# Minibinder design against [ribosomal protein bS18]-alanine N-acetyltransferase

The starting design was a 72-residue minibinder that laid its first helix across [ribosomal protein bS18]-alanine N-acetyltransferase from the Terrabacteria group.

Target sequence: MVNVRKMEFRDIKKVVELEEKYLLESLGEKLLASELSEKNNGVSFYVIENDDVVIGYIGRYYFFQEAEVLNFVVDESYQRQGYGQKLFDKMVKDMKDVKKITLEVRASNIKGINFYTKNGFKQVGVRKKYYKNGEDALLLLKEFI

Starting binder: METLPEDSEITIIDEDGNEHRFPVSTRPDPDDPDGEIIEVEVTEELNAEVHRQLKFAARHLAQKYNLPMVIV

Predicted complex (target, then binder):
């Protein structure tokens, strides 16, 4: 059964596995634990489970009606099943007064760019040689209202 | 009643051990005539690692002083 919920400390190891497997820039165990332990820091993490196994997560910062996606990953074996959309929708639903969301995405991540475009994001910038491998990041923006 | 100290800065140590310093100040919020905004000055292009660390440090300041924040 598929379930989307707030991340808990017990999820950190699986989330780190997903980060290391799929992302160039991992938050890592230490940062995840630190941000989960702090109250009222504007940071929230959501996980999606299939049969009690974490298969993806999204993290965001949200303060003064503006949000930023920190990381967003779904296990490749589950990507064509709408699970990324479920994660994203839950994150947005919990930010009732949000006016804009920003993020960076690898220029080569065509699937991610297409997902964000479908969800109303537009490119507003480029960060040259932003990632360790020398790849550019696209800066994307979604505005509400 | 806490306010941001004068001459505040954020210091980030990157994975190579290099130190990056970013001046921090408050100024009138251009989008709120009665409010202030925290401004973090960036004079160099940032890679993802340094930028991520700077963002988290700046967000912690924004939370501490309950003010919006911009990195410029």
């Amino acid at each position: 059964m598929v379930n989307v919920r707030k991340m808990e400390f017990r999820d950190i190891k699986k989330v780190v596995e997903l980060e290391e497997k799929y992302l160039l820039e991992s938050l890592g165990e230490k940062l995840l634990a630190s941000e989960l332990s702090e109250k009222n820091n504007g940071v929230s993490f959501y996980v999606i489970e299939n049969d009690d196994v974490v298969i993806g997560y999204i993290g965001r910062y949200y303060f003064f009606q503006e949000a930023e996606v920190l990381n967003f990953v779904v296990d490749e074996s589950y990507q064509r099943q709408g699970y990324g959309q479920k994660l994203f929708d839950k994150m947005v639903k919990d930010m009732k007064d949000v006016k804009k969301i920003t993020l960076e995405v690898r220029a080569s991540n065509i699937k991610g760019i297409n997902f964000y475009t479908k969800n109303g994001f537009k490119q507003v910038g480029v960060r040259k040689k932003y990632y360790k491998n020398g790849e550019d990041a696209l800066l994307l923006l979604k505005e509400f209202i | 009643m806490e306010t941001l100290p004068e001459d505040s800065e954020i210091t980030i140590i990157d994975e190579d051990g290099n130190e990056h310093r970013f001046p921090v100040s408050t100024r009138p919020d251009p989008d709120d005539p009665d409010g202030e905004i925290i401004e973090v000055e960036v004079t160099e292009e940032l890679n993802a690692e340094v930028h991520r660390q700077l963002k988290f440090a700046a967000r912690h300041l924004a939370q501490k002083y309950n003010l919006p924040m911009v990195i410029v």

At one end of the helix, binder Ala48 and His51 packed against and hydrogen-bonded to target Tyr130. In the middle, binder Lys55 formed salt bridges with target Glu68 and Glu104, binder Arg59 also paired with that Glu68, and binder Phe56 rested on target Leu31, Glu35 and Leu70. Further along, binder Ala62, Gln63 and Pro68 covered the target's Phe63 and Phe64.

All structures and outcomes here were computed, and none was tested experimentally.

## 1. His60Arg + Gln63Glu

His60Arg + Gln63Glu improved predicted binding and became the working design. On the helix, Arg60 replaced a hydrogen bond to target Glu35 with a salt bridge, plausibly a better match for that acid. Binder Glu63 hydrogen-bonded to the target backbone at Gly42 instead of Asn41. Either mutation could have supplied the gain.

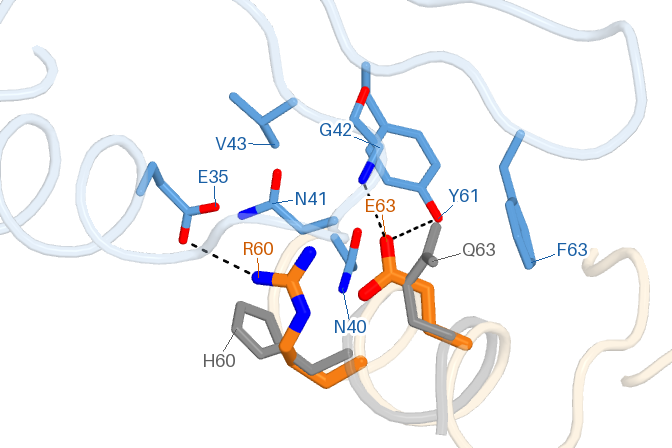
Gln63Glu and His60Arg, with old side chains gray, new ones orange and target residues, including Glu35, Asn41 and Gly42, blue. Throughout, dashed lines are the polar contacts of just the one model drawn; the discussion ignores those that don't recur across predictions.

## 2. Lys55Glu + Leu67Phe

Lys55Glu + Leu67Phe ranked far lower, and the binder could not be placed reliably. Reversing the charge that faced target Glu68 and Glu104 probably turned attraction into repulsion. Binder loop residue Leu67 had only grazed the target, but its mutation may have contributed.

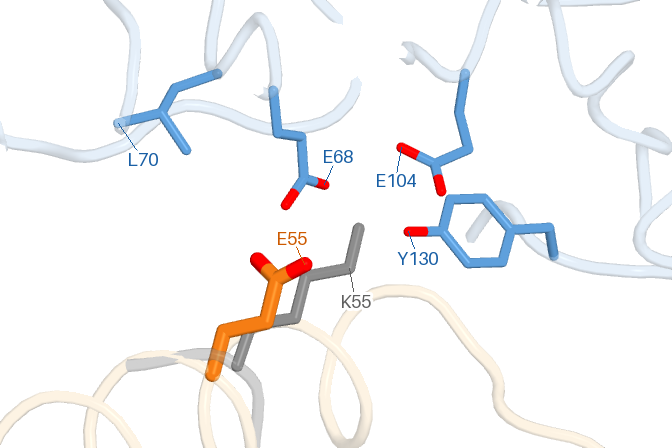
Lys55Glu with target Glu68, Leu70, Glu104 and Tyr130.

## 3. Asn47Tyr + Leu67Val

Predicted binding was much weaker with Asn47Tyr + Leu67Val. Of these loop residues, Val67 stayed marginal, while Tyr47 gained packing against target Arg127 and Tyr130. However, binder Ala48 lost its backbone hydrogen bond to target Tyr130, suggesting that the added ring disturbed the seating of the helix.

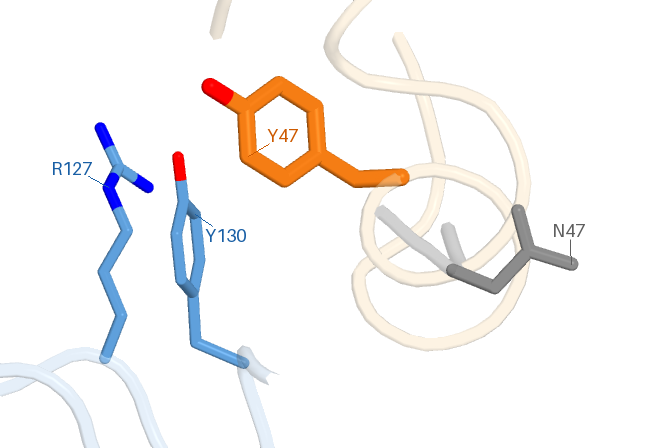
Asn47Tyr near target Arg127 and Tyr130, with the old binder overlaid on the new pose.

## 4. Asn47Lys + Pro68Ile

Asn47Lys + Pro68Ile was inferior by the score. Lys47 hydrogen-bonded to the backbone of target Lys129, and Ile68 lay against target Phe64 as proline had. Binder His51, Ala62 and Glu63 all lost some packing, so the loop mutations may have cost the helix more than they added.

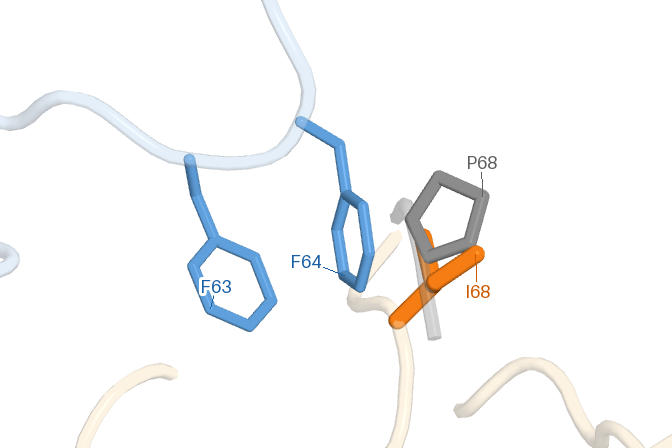
Pro68Ile beside target Phe63 and Phe64.

## 5. Thr26Val + Arg59Tyr + Met69Lys

Thr26Val + Arg59Tyr + Met69Lys was predicted to stabilize the complex and was carried forward. Tyr59 packed against target Tyr61, Glu68 and Leu70, exchanging arginine's salt bridge to Glu68 for a hydrogen bond. Lys69, on a binder strand, formed a new salt bridge to that glutamate, while Val26 made no lasting contact. Together, the mutations apparently added packing without sacrificing charge pairing.

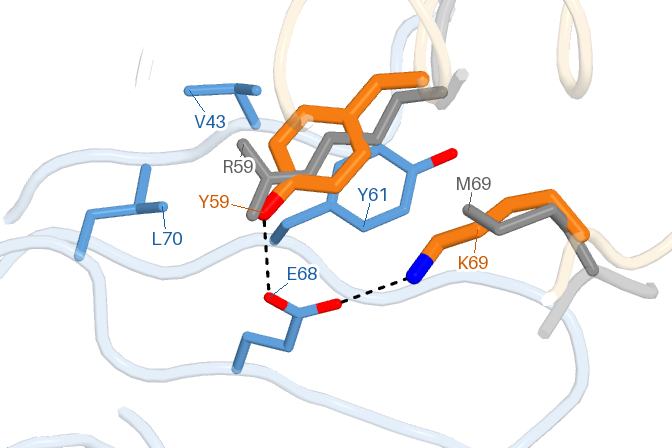
Arg59Tyr and Met69Lys with target Val43, Tyr61, Glu68 and Leu70.

## 6. Ala48Trp + Arg52Tyr + Arg60Tyr

Ala48Trp + Arg52Tyr + Arg60Tyr sharply reduced predicted binding. Trp48 and Tyr52 added packing around target Leu27, but the binder lost salt bridges from positions 52, 60 and 69 to target Glu25, Glu35 and Glu68, respectively. Aromatic bulk seemed a poor substitute for positive charge on this acidic surface.

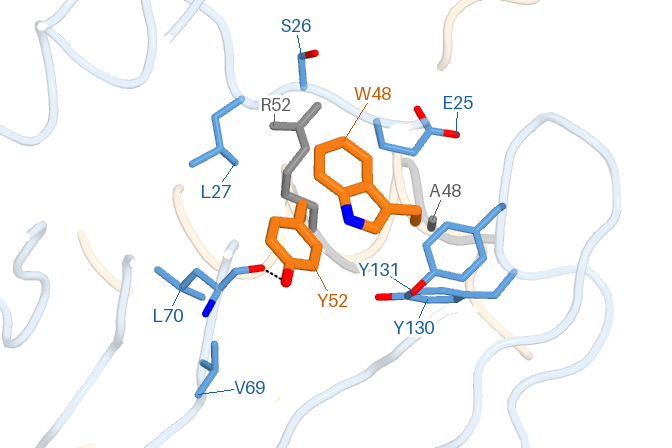
Ala48Trp and Arg52Tyr with target Glu25, Leu27, Leu70 and Tyr130.

## 7. Gln53Leu + Val70Arg

Gln53Leu + Val70Arg ranked higher and became the working design. Neither helix position 53 nor strand position 70 touched the target consistently, before or after, so the contacts did not explain the gain.

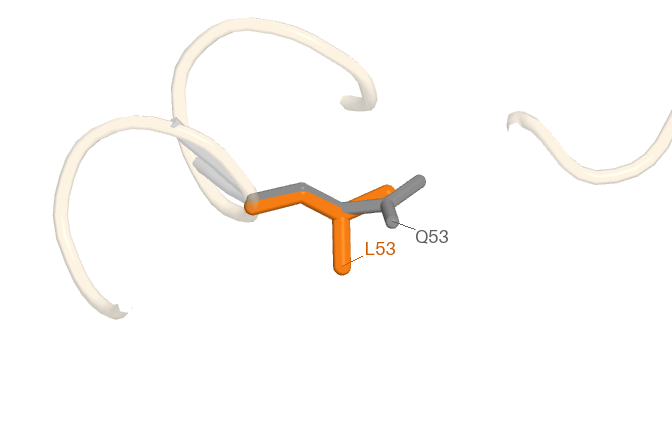
Gln53Leu, with no target residue near enough to draw.

## 8. Asn47Ile + Phe56Leu + Ala62Ile

Asn47Ile + Phe56Leu + Ala62Ile was far inferior by the score and gave no dependable binding geometry. Leucine may have underfilled the space by target Leu31 and Leu70, or Ile62 may have crowded target Phe63. Neither effect could be separated from the loop mutation at 47.

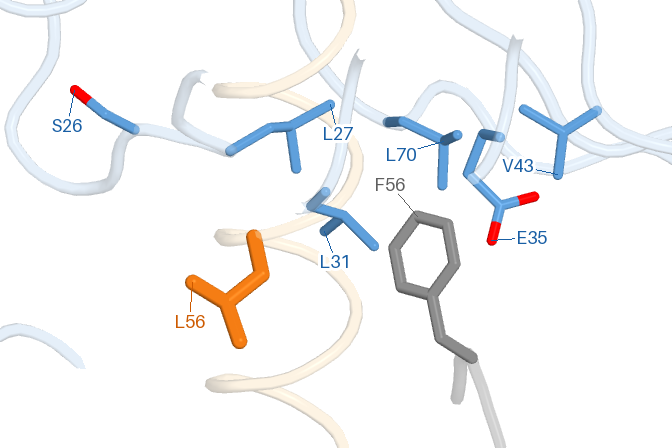
Phe56Leu near target Leu31, Glu35 and Leu70, with the variant overlaid on the earlier pose.

## 9. Tyr59Trp + Glu63Met

Tyr59Trp + Glu63Met was predicted to destabilize the complex greatly. Trp59 retained much of tyrosine's packing but lost contact with target Val43 and the hydrogen bond to target Glu68. Binder Met63 reached target Asn40 but gave up the bond to target Gly42. The lost polar contacts may have outweighed the added hydrophobic surface.

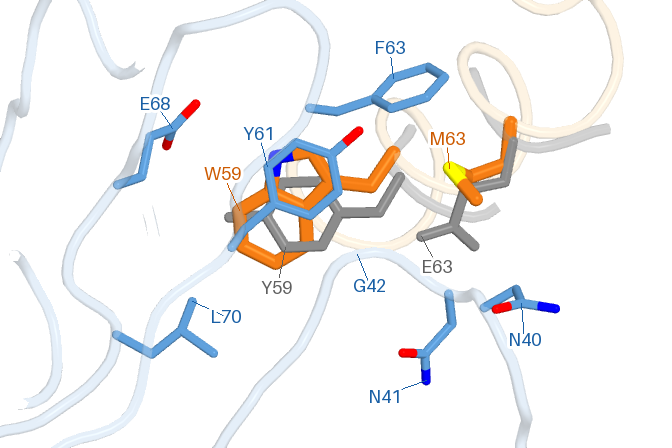
Tyr59Trp and Glu63Met with target Asn40, Gly42, Tyr61 and Glu68.

## 10. Lys55Leu + Tyr59Met

With Lys55Leu + Tyr59Met, predicted binding was much weaker. Leu55 touched target Glu68 but could not replace lysine's salt bridges, and Met59 kept only the contact with target Tyr61. The target's central acids were probably left short of polar partners.

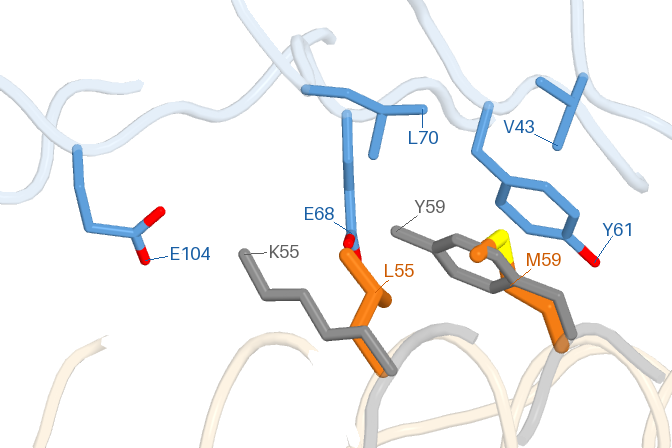
Tyr59Met and Lys55Leu with target Tyr61, Glu68 and Glu104.

## 11. Tyr59Phe + Arg60Tyr + Glu63Met

Tyr59Phe + Arg60Tyr + Glu63Met ranked far lower. Lacking a hydroxyl, Phe59 left target Glu68 and Leu70 for Gly42, Tyr62 and Phe63, hinting that tyrosine's hydrogen bond had oriented the ring. Binder Tyr60 offered target Glu35 a hydrogen bond instead of a salt bridge, and binder Met63 again lost the bond to the target backbone.

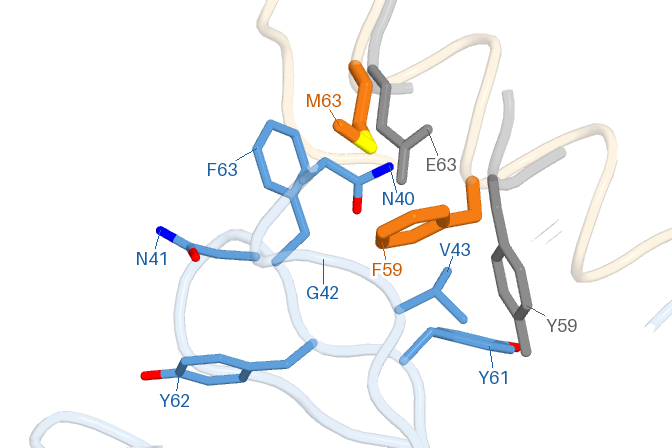
Tyr59Phe and Glu63Met with target Gly42, Val43, Tyr61 and Phe63.

## 12. His51Leu + Arg60Asn + Lys69Tyr

His51Leu + Arg60Asn + Lys69Tyr greatly reduced predicted binding, leaving the binder's placement uncertain. The mutations removed the side chains that had hydrogen-bonded to target Tyr130 and formed salt bridges with target Glu35 and Glu68. Any of these losses could have mattered.

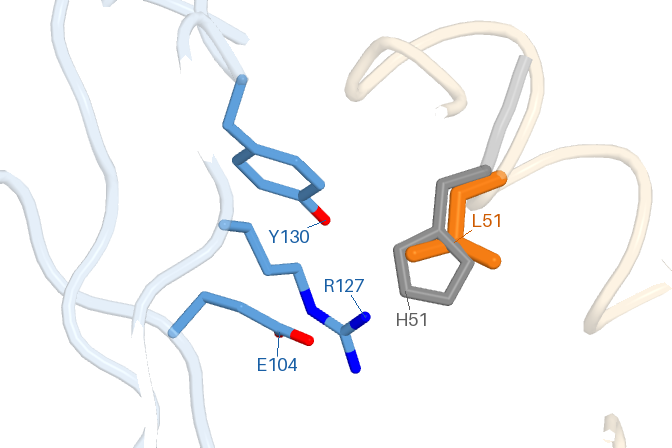
His51Leu with target Glu104, Arg127 and Tyr130.

## 13. Arg52Gln + Asn66Met + Pro68Arg

Arg52Gln + Asn66Met + Pro68Arg ranked lower. Gln52 stayed against target Leu27 and bonded to the backbone of target Ser26. In the binder loop, Met66 moved from target Phe64 to Phe63, and binder Arg68 paired with target Glu66. A salt bridge from binder Glu15 to target Lys132 disappeared, but these mixed changes gave no clear explanation.

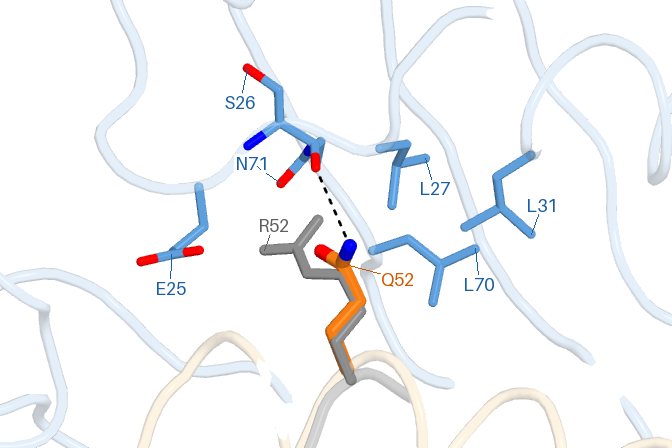
Arg52Gln with target Glu25, Ser26 and Leu27.

## 14. Tyr59Trp + Arg60Tyr + Glu63Gln

Predicted binding was far weaker for Tyr59Trp + Arg60Tyr + Glu63Gln. This time Trp59 hydrogen-bonded to target Glu68, though it again missed target Val43. Binder Tyr60 disengaged from target Glu35, and binder Gln63 lost the bond to target Gly42. Preserving the hydrogen bond at 59 was evidently not enough.

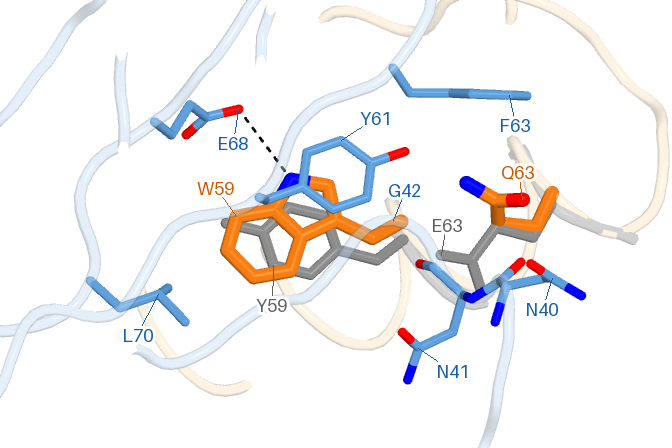
Tyr59Trp and Glu63Gln with target Gly42, Tyr61, Glu68 and Leu70.

## 15. Ala48Lys + Arg52Ser

Ala48Lys + Arg52Ser was predicted to destabilize the complex. Lys48 preserved alanine's contacts and added a hydrogen bond to target Asn71. The short Ser52 no longer reached target Leu27, a plausible cost, although the lysine could also have been responsible.

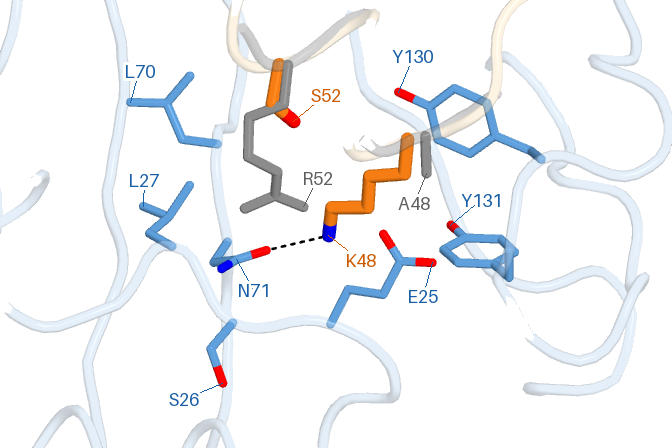
Ala48Lys and Arg52Ser with target Leu27, Asn71 and Tyr130.

## 16. Arg60Lys + Ala62Gly

Arg60Lys + Ala62Gly was inferior by the score. Lys60 formed salt bridges with target Glu35 and Glu38, but the latter now lay near the like-charged binder Glu63. Binder Gly62 lost most of alanine's contact with target Phe63, and its flexibility may also have weakened the helix.

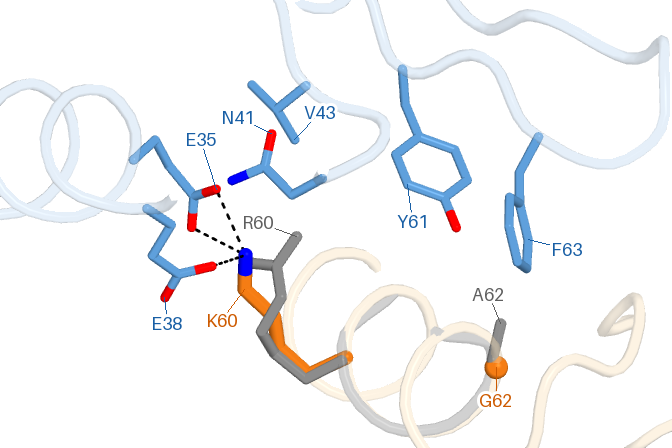
Arg60Lys and Ala62Gly with target Glu35, Glu38 and Phe63.

## 17. Tyr59Arg + Arg60His

Tyr59Arg + Arg60His, a return to the starting residues, ranked far lower. Arg59 regained its salt bridge to target Glu68 but packed less widely, and binder Lys55 lost its own bridge to that acid, perhaps through competition. Binder His60 no longer held target Glu35.

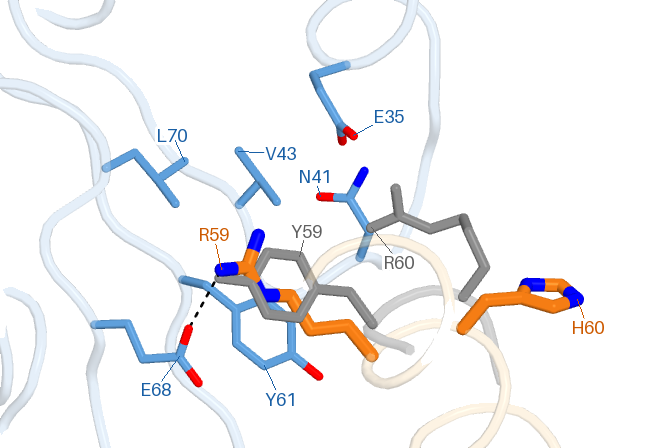
Tyr59Arg and Arg60His with target Glu35, Tyr61 and Glu68.

## The final design

Candidate 7 was the best overall and ranked far higher than the start, with a confidently predicted interface. It carried Thr26Val + Gln53Leu + Arg59Tyr + His60Arg + Gln63Glu + Met69Lys + Val70Arg.

Final binder: METLPEDSEITIIDEDGNEHRFPVSVRPDPDDPDGEIIEVEVTEELNAEVHRLLKFAAYRLAEKYNLPKRIV

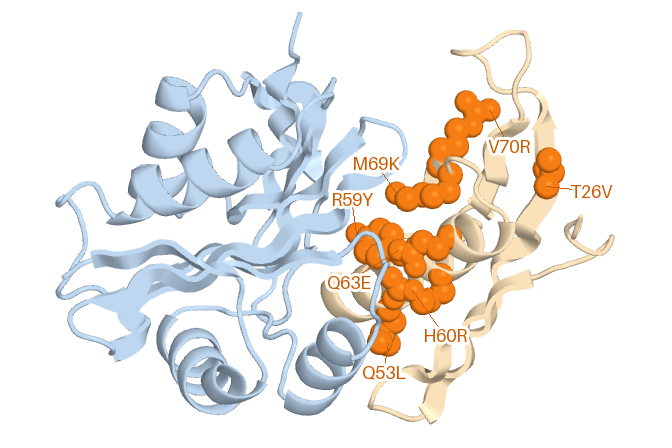
The final complex, with the target pale blue, the binder pale orange and side chains that differ from the start as orange spheres.

## What the target wants from a binder

The predictions favored a helix that met the target's acids with positive charge: binder Lys55 for target Glu68 and Glu104, and binder Arg60 for target Glu35, supported by Lys69 from a binder strand. Binder Phe56 and Tyr59 supplied aromatic packing around target Leu70, with tyrosine also hydrogen-bonding to target Glu68.

Toward the helix ends, the favored designs kept binder Ala48 and His51 against target Tyr130, a long Arg52 nearby, a small binder Ala62 on target Phe63, and binder Glu63 bonded to the target backbone.

The predictions disfavored combinations that removed the charge at binder 55 or 60, replaced Tyr59, shrank 52, 56 or 62, or altered the flanking loops. Because mutations always came in groups, these preferences remained inferences, but extra packing repeatedly failed to compensate for lost salt bridges and hydrogen bonds.